# Substitutions in an antibody against cyanophage Pam3 gp18

An exposed protein strand poses a double chemical problem: its backbone needs hydrogen-bond partners in the right geometry, while its side chains mix greasy surfaces with charges. An antibody Fv faces such a site here, on the cyanophage baseplate Pam3 plug gp18 domain-containing protein. All structures and binding effects described are computed, and none is measured.

Target sequence: MAILGNIDINTFTKIYEIELSQEPNQSFDMYLGDDSFKFDIRTYAGNQTRINIKANDEVIVNYAPVNTAMVNLNYFSNFKKGAFFFWQNENKIIENPNFENFGNGLKLYYGSF

Starting design: VH: QVQLVQSGAEVKKPGSSVKVSCKASGGTIRDYVISWVRQAPGQGLEWMGWIIPFLDLTNYAQKFQGRVIITADESSNTAYMELNSLKSEDTAVYYCAKQPSDLEFYSDSTTDLNEAIWGQGTMVTVSS VL: DIVLTQTPLSLPVSLGDQASISCRSSQSLLHSNGNTYLHWYLQKPGQSPKLLIYKVSNRASGVPDRFSGSGSGTDFTLKISRVEAEDLGVYFCSQFNLSTPQTFGAGTKLELK

A model of the two together, with the target as the first chain:
């Protein structure tokens, strides 16, 4: 099935993997296609890891919780050129996904339309 | 040129399992959607499932759900299809294939998205 | 599942004949992006299938121009303008776009009279 969570991978023309370190707090920039993105990942008390994404200096994901179901993190934003989502290909439910899962089964992706 | 080279023919007893390998050369398996398709003697083609190694994402035909496991190992550039609880009806040639797709994964791939690449096929015979 | 119905199932010809093979889909194969993911394959005896036509009418690399594909929606046709000995074998239509289980027609055997 190409639709998982609210992501239909058949709508993308290109998918990128955004490599995350297993650091509880990290920030970095990158270009994906013609757009500039800034990522800020912060972990709060109780290992509550959240992600902030700016596209061309405009916030499109405002410290959203990390999750494991292919959910478009920027669904309600003004940025319509693509979708950011986390994914883990296992049937095991991770009850509190956090920075310790990055690169250890949980990865961040960007799909451009 | 990208090629998919499969493991050799196998003869299996009912109730056992088989694992067929599919090694890519001239390209990177991470960049493909790899399908597994079988063909029983004198019959048509039957899709079993696909894997997208880039996403570590699998999808199985309902007929094979629970019996088939499709995996990929990027370090060996090889995809695998394992079929469990074999029956005589599973006697077939098993193919791995990269099929035409509009979806590109960010990589150094030289493979044309509109090309199809099929392995040579692996005969699996299930008999008492 | 999308059912593909091929006609005829057997097509006897003489070398040099024109040949025409039909594939009918149980539902439209037109994707919202404007593409139609209907492909044609040839399987010669003892060989794996080889792609002839992708997305209805596009010849794959190295396929002679005597092969042409046409159609839209649910009705598709493969034509061979002058059959050569190397064209003998079984022709399959297939649909594949990641959104649905891939399916194949039952095949059309192109054989000498």
């Amino acid at each position: 099935m190409a639709i998982l969570g609210n992501i239909d991978i058949n709508t993308f023309t290109k998918i990128y993997e955004i490599e995350l370190s297993q650091e509880p707090n990290q920030s970095f920039d990158m270009y994906l296609g013609d757009d500039s993105f800034k990522f800020d990942i912060r972990t709060y008390a109780g290992n509550q890891t959240r992600i902030n994404i700016k596209a061309n200096d405009e916030v499109i994901v405002n410290y959203a919780p990390v999750n494991t179901a292919m959910v478009n993190l920027n669904y309600f934003s003004n940025f319509k050129k693509g979708a950011f989502f986390f994914w883990q290909n296992e049937n095991k439910i991770i009850e509190n996904p956090n920075f310790e899962n990055f690169g250890n089964g949980l990865k961040l992706y960007y799909g451009s339309f | 040129q990208v090629q998919l080279v499969q493991s050799g023919a196998e003869v299996k007893k009912p109730g056992s399992s088989v694992k067929v390998s599919c090694k890519a050369s001239g390209g990177t398996i991470r960049d493909y959607v790899i399908s597994w398709v079988r063909q029983a003697p004198g019959q048509g083609l039957e899709w079993m499932g696909w894997i997208i190694p880039f996403l570590d994402l699998t999808n199985y035909a309902q007929k094979f759900q629970g019996r088939v496991i499709i995996t990929a190992d990027e370090s060996s550039n090889t995809a695998y299809m394992e079929l469990n609880s074999l029956k005589s009806e599973d006697t077939a040639v098993y193919y791995c294939a990269k099929q035409p797709s509009d979806l590109e994964f960010y990589s150094d791939s030289t493979t044309d998205l509109n090309e199809a690449i099929w392995g040579q096929g692996t005969m699996v015979t299930v008999s008492s | 599942d999308i059912v593909l119905t091929q006609t005829p199932l057997s097509l006897p010809v003489s070398l040099g004949d024109q040949a025409s093979i039909s594939c009918r889909s149980s539902q439209s194969l037109l994707h919202s992006n404007g593409n139609t993911y209907l492909h044609w394959y040839l399987q010669k005896p003892g060989q794996s299938p080889k792609l002839l036509i992708y997305k209805v009418s596009n010849r794959a690399s190295g396929v002679p121009d005597r092969f042409s594909g046409s159609g839209s929606g649910t009705d598709f046709t493969l034509k061979i303008s002058r059959v050569e000995a190397e064209d003998l074998g079984v022709y399959f239509c297939s649909q594949f776009n990641l959104s649905t289980p891939q399916t194949f027609g039952a095949g059309t055997k192109l054989e000498l009279k």

Numbering is sequential along each chain. Initially, CDR-H3 pairs with the backbone of target T13 and I15, CDR-H2 covers target I15, W87 and Y109, and the light chain reaches target N10. Each candidate is compared with the working design, the best so far.

## Heavy-chain I29->F, F54->V and L57->E

These substitutions bring a large predicted loss, with no reliable pose. In CDR-H2, F54 originally lies against target I15, Y16, E17 and Y109, and L57 against target W87. Shrinking one and charging the other plausibly weakens this hydrophobic cover, though CDR-H1 position 29, previously without stable contact, may also matter.

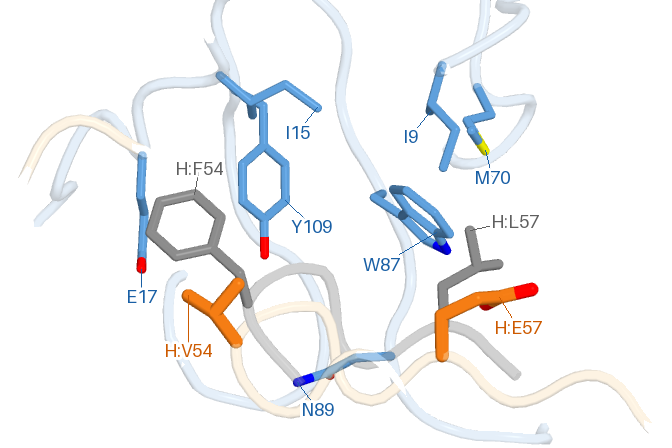
Heavy-chain F54->V and L57->E near target I15, W87 and Y109, with old side chains gray, new ones orange and target residues blue. Only one of the repeated predictions is pictured each time, with dashes for its possible hydrogen bonds; the text goes by what most predictions agree on, which may be fewer bonds.

## Heavy-chain L57->Y and L103->E

Computed binding goes down sharply. Y57 keeps the contact with target W87. In CDR-H3, L103 rests along target F12 through I15, whereas E103 turns to target I9 and hydrogen-bonds to the N10 backbone. Giving up that nonpolar packing is the likelier cost.

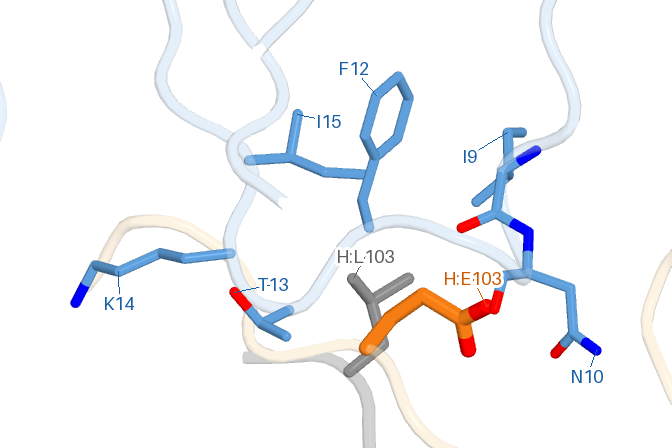
Heavy-chain L103->E with target I9, N10 and F12 through I15.

## Heavy-chain F54->W and D102->F, light-chain S99->A

The predicted effect is strongly negative. W54 only grazes target I15, the pose shifts, and heavy-chain R30 loses its salt bridge to target E17. The indole may be too bulky here. Positions 102 (CDR-H3) and 99 (CDR-L3) make little contact before or after.

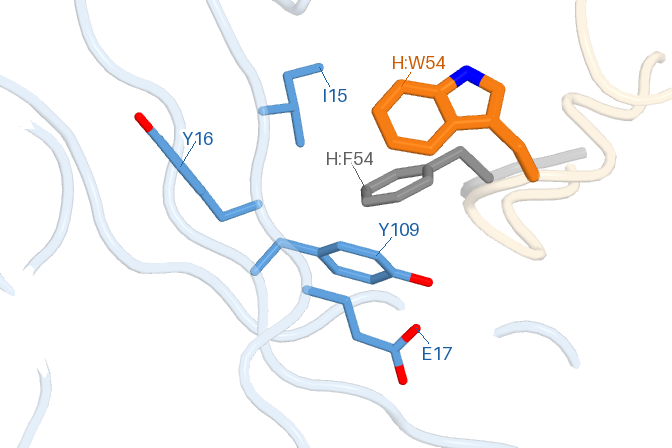
Heavy-chain F54->W with target I15, Y16, E17 and Y109.

## Heavy-chain Y106->W, light-chain L98->S

This pair is computed to be highly unfavorable. CDR-H3 Y106 pairs with the backbone of target I15 and leans on Y16, but W106 lands on target V59, I60, N62 and S77 in a different pose. CDR-L3 position 98 is marginal in both. Tryptophan may not fit beside the original strand.

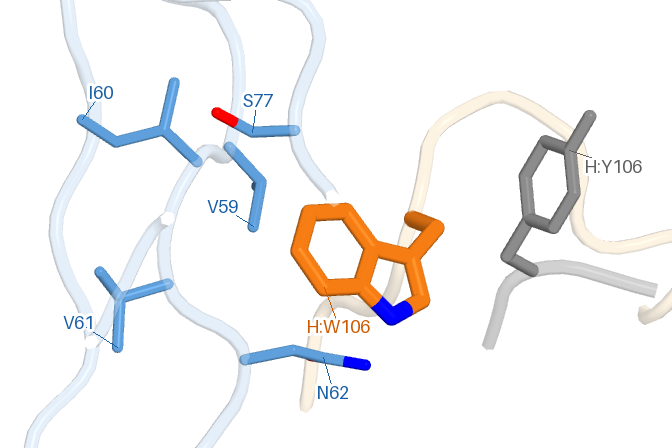
Heavy-chain Y106->W near target V59, I60, N62 and S77, with the old binder laid onto the new pose.

## Heavy-chain L55->I, L57->I and Y106->I

Three isoleucines are predicted to be harmless, but offer no advance and are not kept. I55 trades target I9 and I15 for F85 and W87 while retaining Y109, and I57 moves from target W87 to I9 and M70. I106 preserves the backbone pairing and adds target K14. The hydrophobic surface seems to tolerate rearranged aliphatic groups.

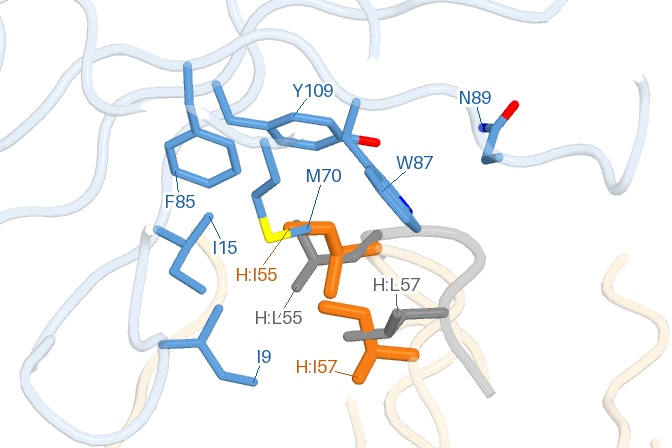
Heavy-chain L55->I and L57->I with target I9, M70, F85, W87 and Y109.

## Heavy-chain F105->Y, light-chain S99->G

A large predicted loss follows, and the pose becomes uncertain. CDR-H3 F105 normally sits on target I15, where a hydroxyl might lack a partner. Glycine could also loosen CDR-L3, and the two effects cannot be separated.

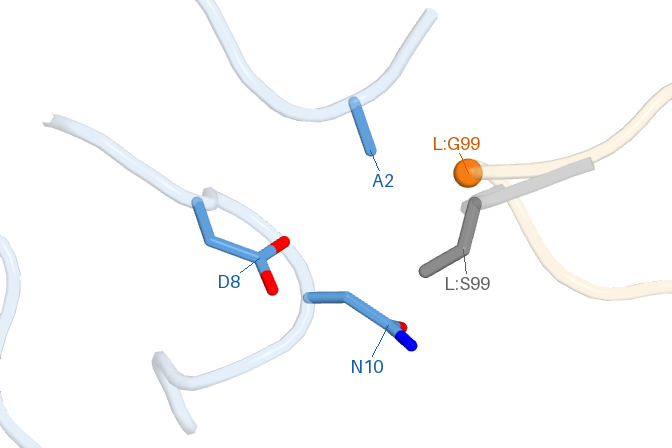
Light-chain S99->G near target A2, D8 and N10, with the variant laid onto the earlier pose.

## Heavy-chain F54->Y, D56->E and Y106->F

Computed binding goes down. In a shifted pose, Y54 hydrogen-bonds to the target I15 backbone but loses the ring's broad packing, and F106 loses stable contact. CDR-H2 position 56, formerly resting on target N89, gains a salt bridge to target K107, while heavy-chain R30 loses its own. The longer acid may pull the loop out of register.

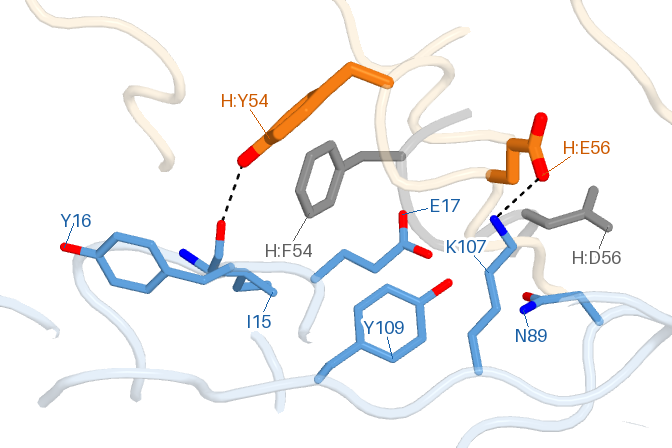
Heavy-chain F54->Y and D56->E with target I15, E17, N89, K107 and Y109.

## Heavy-chain F105->W, light-chain S99->N

The combination is predicted to be harmful. W105 still covers target I15, and N99 turns a glancing contact with target N10 into a hydrogen bond. These contacts do not explain the decline.

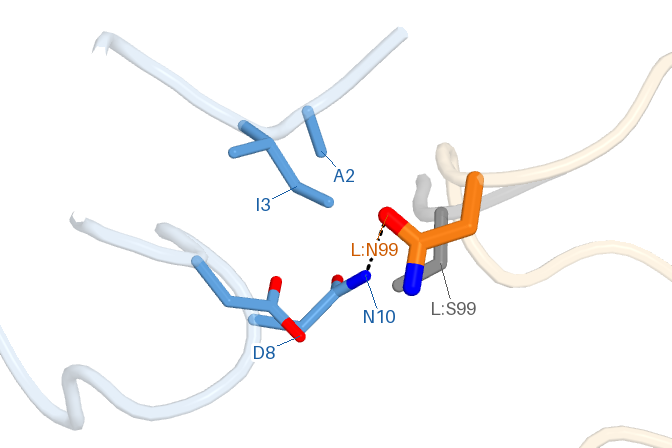
Light-chain S99->N with target A2, I3, D8 and N10.

## Heavy-chain R30->K and N59->F

The predicted effect is positive, and this candidate becomes the working design. CDR-H1 K30, like the arginine, forms a salt bridge with target E17 while lying near the like-charged target K107. CDR-H2 F59 replaces a hydrogen bond to the target M1 backbone with packing against that methionine. Added nonpolar burial could explain the gain, although neither substitution is tested alone.

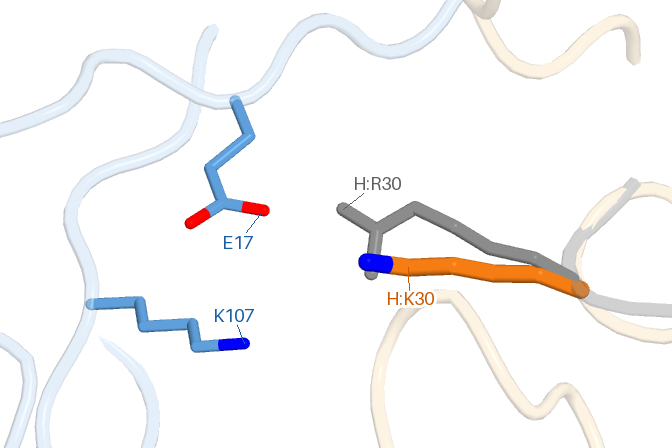
Heavy-chain R30->K with target E17 and K107.

## Heavy-chain Y106->V

Valine alone gives a predicted gain and is carried forward. It keeps the backbone pairing with target I15 and touches target K14 as well as Y16. Beta-branched residues favor extended strands, which may explain why valine and the earlier isoleucine hold this pairing while the tryptophan and phenylalanine candidates lose it.

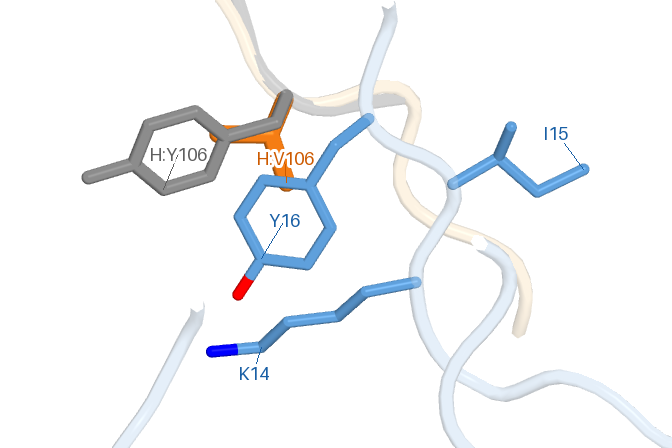
Heavy-chain Y106->V with target K14, I15 and Y16.

## Heavy-chain D102->E and F105->K

Computed binding goes down steeply, leaving no dependable pose. D102 only brushes target T13, so the stronger suspect is K105, which puts a charge where a ring covers hydrophobic target I15.

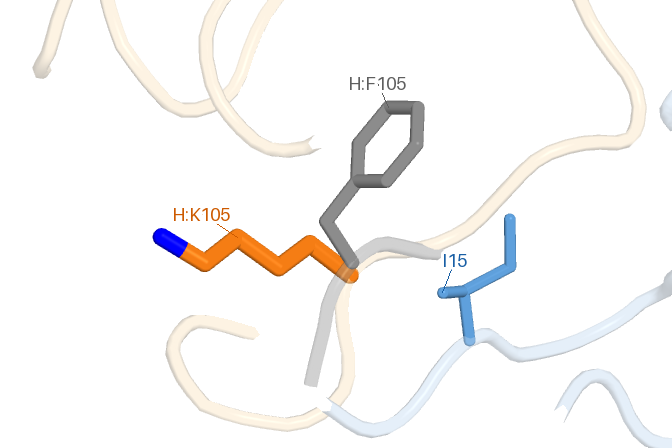
Heavy-chain F105->K with target I15.

## Heavy-chain E104->P, light-chain S99->D

This candidate is computed to be very unfavorable, and its placement is unresolved. CDR-H3 E104 makes backbone hydrogen bonds with target T13 and I15. Proline has no amide hydrogen, so it probably breaks that pairing. Aspartate may also disturb the hydrogen bond that light-chain S99 now makes to target N10.

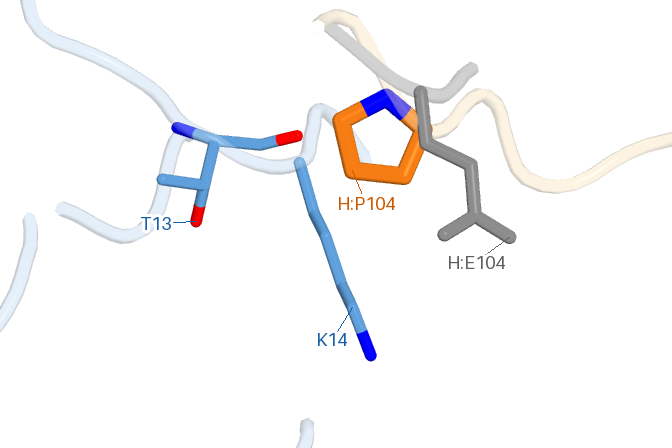
Heavy-chain E104->P near target T13 and K14, with the variant laid onto the earlier pose.

## Heavy-chain I52->L and T58->F

These CDR-H2 substitutions cause a large predicted loss. Position 52 skims target I9 either way, and F58 gains only faint contact with target N89 and N91. Heavy-chain F54 slips off target Y16, hinting at a reshaped loop, but the contacts explain little.

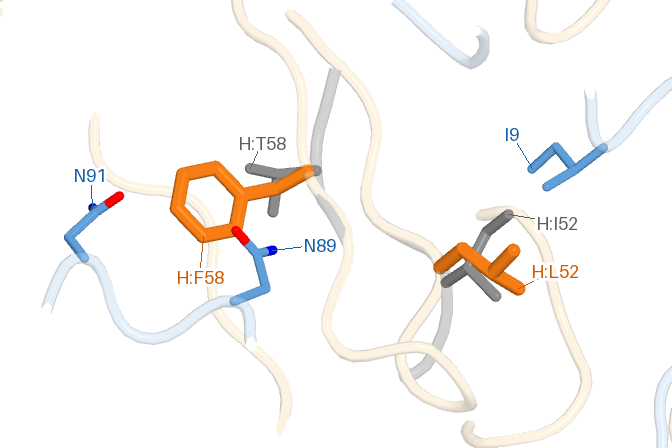
Heavy-chain I52->L and T58->F with target I9, N89 and N91.

## Heavy-chain F54->Y, light-chain L98->F and T100->P

Together these are predicted to be helpful, and all enter the working design. With heavy-chain D56 in place this time, Y54 keeps the phenylalanine's contacts and adds a hydrogen bond to the target E17 backbone. In CDR-L3, F98 settles against target I9 and N10, where leucine makes little contact. P100 has no stable target contact, and light-chain S99 loses its hydrogen bond.

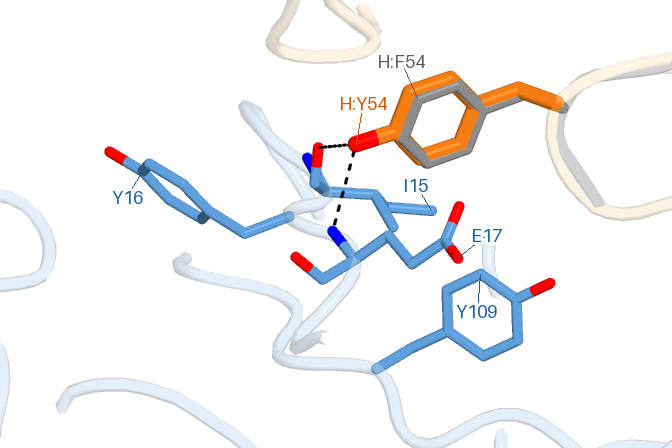
Heavy-chain F54->Y with target I15, Y16, E17 and Y109.

## Heavy-chain Y54->F

Reverting to phenylalanine is computed to be unfavorable, so tyrosine stays. The ring packs as before, but the hydrogen bond to the target E17 backbone disappears. This isolates the hydroxyl as useful in this pose, despite its presence in an earlier losing combination.

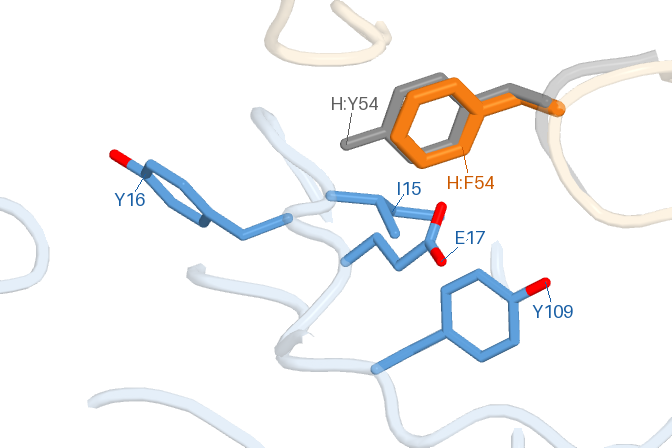
Heavy-chain Y54->F with target I15, Y16, E17 and Y109.

## Heavy-chain I52->L and L57->D

The predicted effect is markedly negative. D57 hydrogen-bonds to target W87 but abandons target M70, and neighboring heavy-chain D56 loses its side-chain hold on target N89. Desolvating an acid here is probably costly. L52, which loses its slight contact with target I9, appears in two failing candidates and may share the blame.

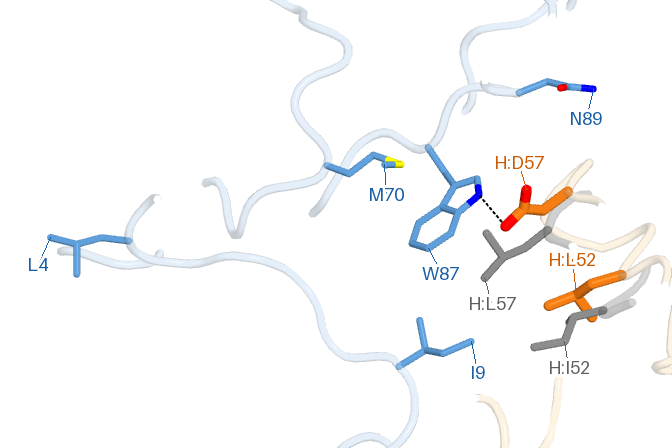
Heavy-chain L57->D and I52->L with target I9, M70, W87 and N89.

## The resulting design

The best design carries heavy-chain R30->K, F54->Y, N59->F and Y106->V with light-chain L98->F and T100->P. It shows a large predicted gain over the start, with a confidently modelled interface.

Final sequence: VH: QVQLVQSGAEVKKPGSSVKVSCKASGGTIKDYVISWVRQAPGQGLEWMGWIIPYLDLTFYAQKFQGRVIITADESSNTAYMELNSLKSEDTAVYYCAKQPSDLEFVSDSTTDLNEAIWGQGTMVTVSS VL: DIVLTQTPLSLPVSLGDQASISCRSSQSLLHSNGNTYLHWYLQKPGQSPKLLIYKVSNRASGVPDRFSGSGSGTDFTLKISRVEAEDLGVYFCSQFNFSPPQTFGAGTKLELK

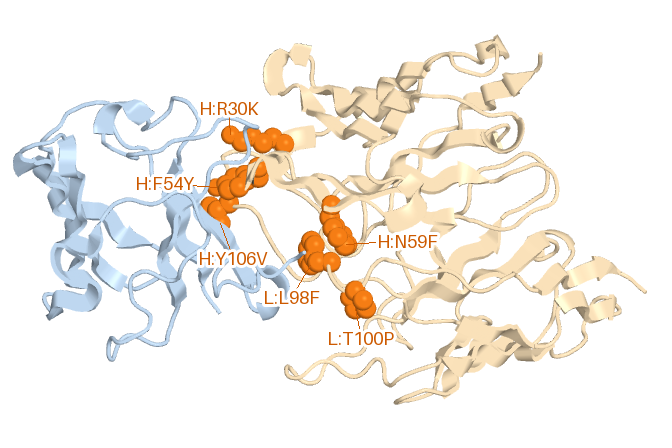
The final complex, with the target pale blue, the binder pale orange and changed side chains as orange spheres.

## What this target wants

The predictions favor backbone pairing with target T13 and I15 through heavy-chain 104 and 106, with a compact beta-branched residue at 106 and hydrophobic L103 and F105 alongside. They favor heavy-chain Y54 for both packing and a hydrogen bond, aliphatic residues at 55 and 57 over the target's W87 and Y109 patch, D56 at target N89, and a positive charge at 30 facing target E17. Phenylalanines at heavy-chain 59 and light-chain 98 belong to winning combinations, covering target M1 and I9.

Judging from combined substitutions, the predictions disfavor charges at heavy-chain 57, 103 and 105, tryptophan at 54 or 106, proline at 104 and leucine at 52.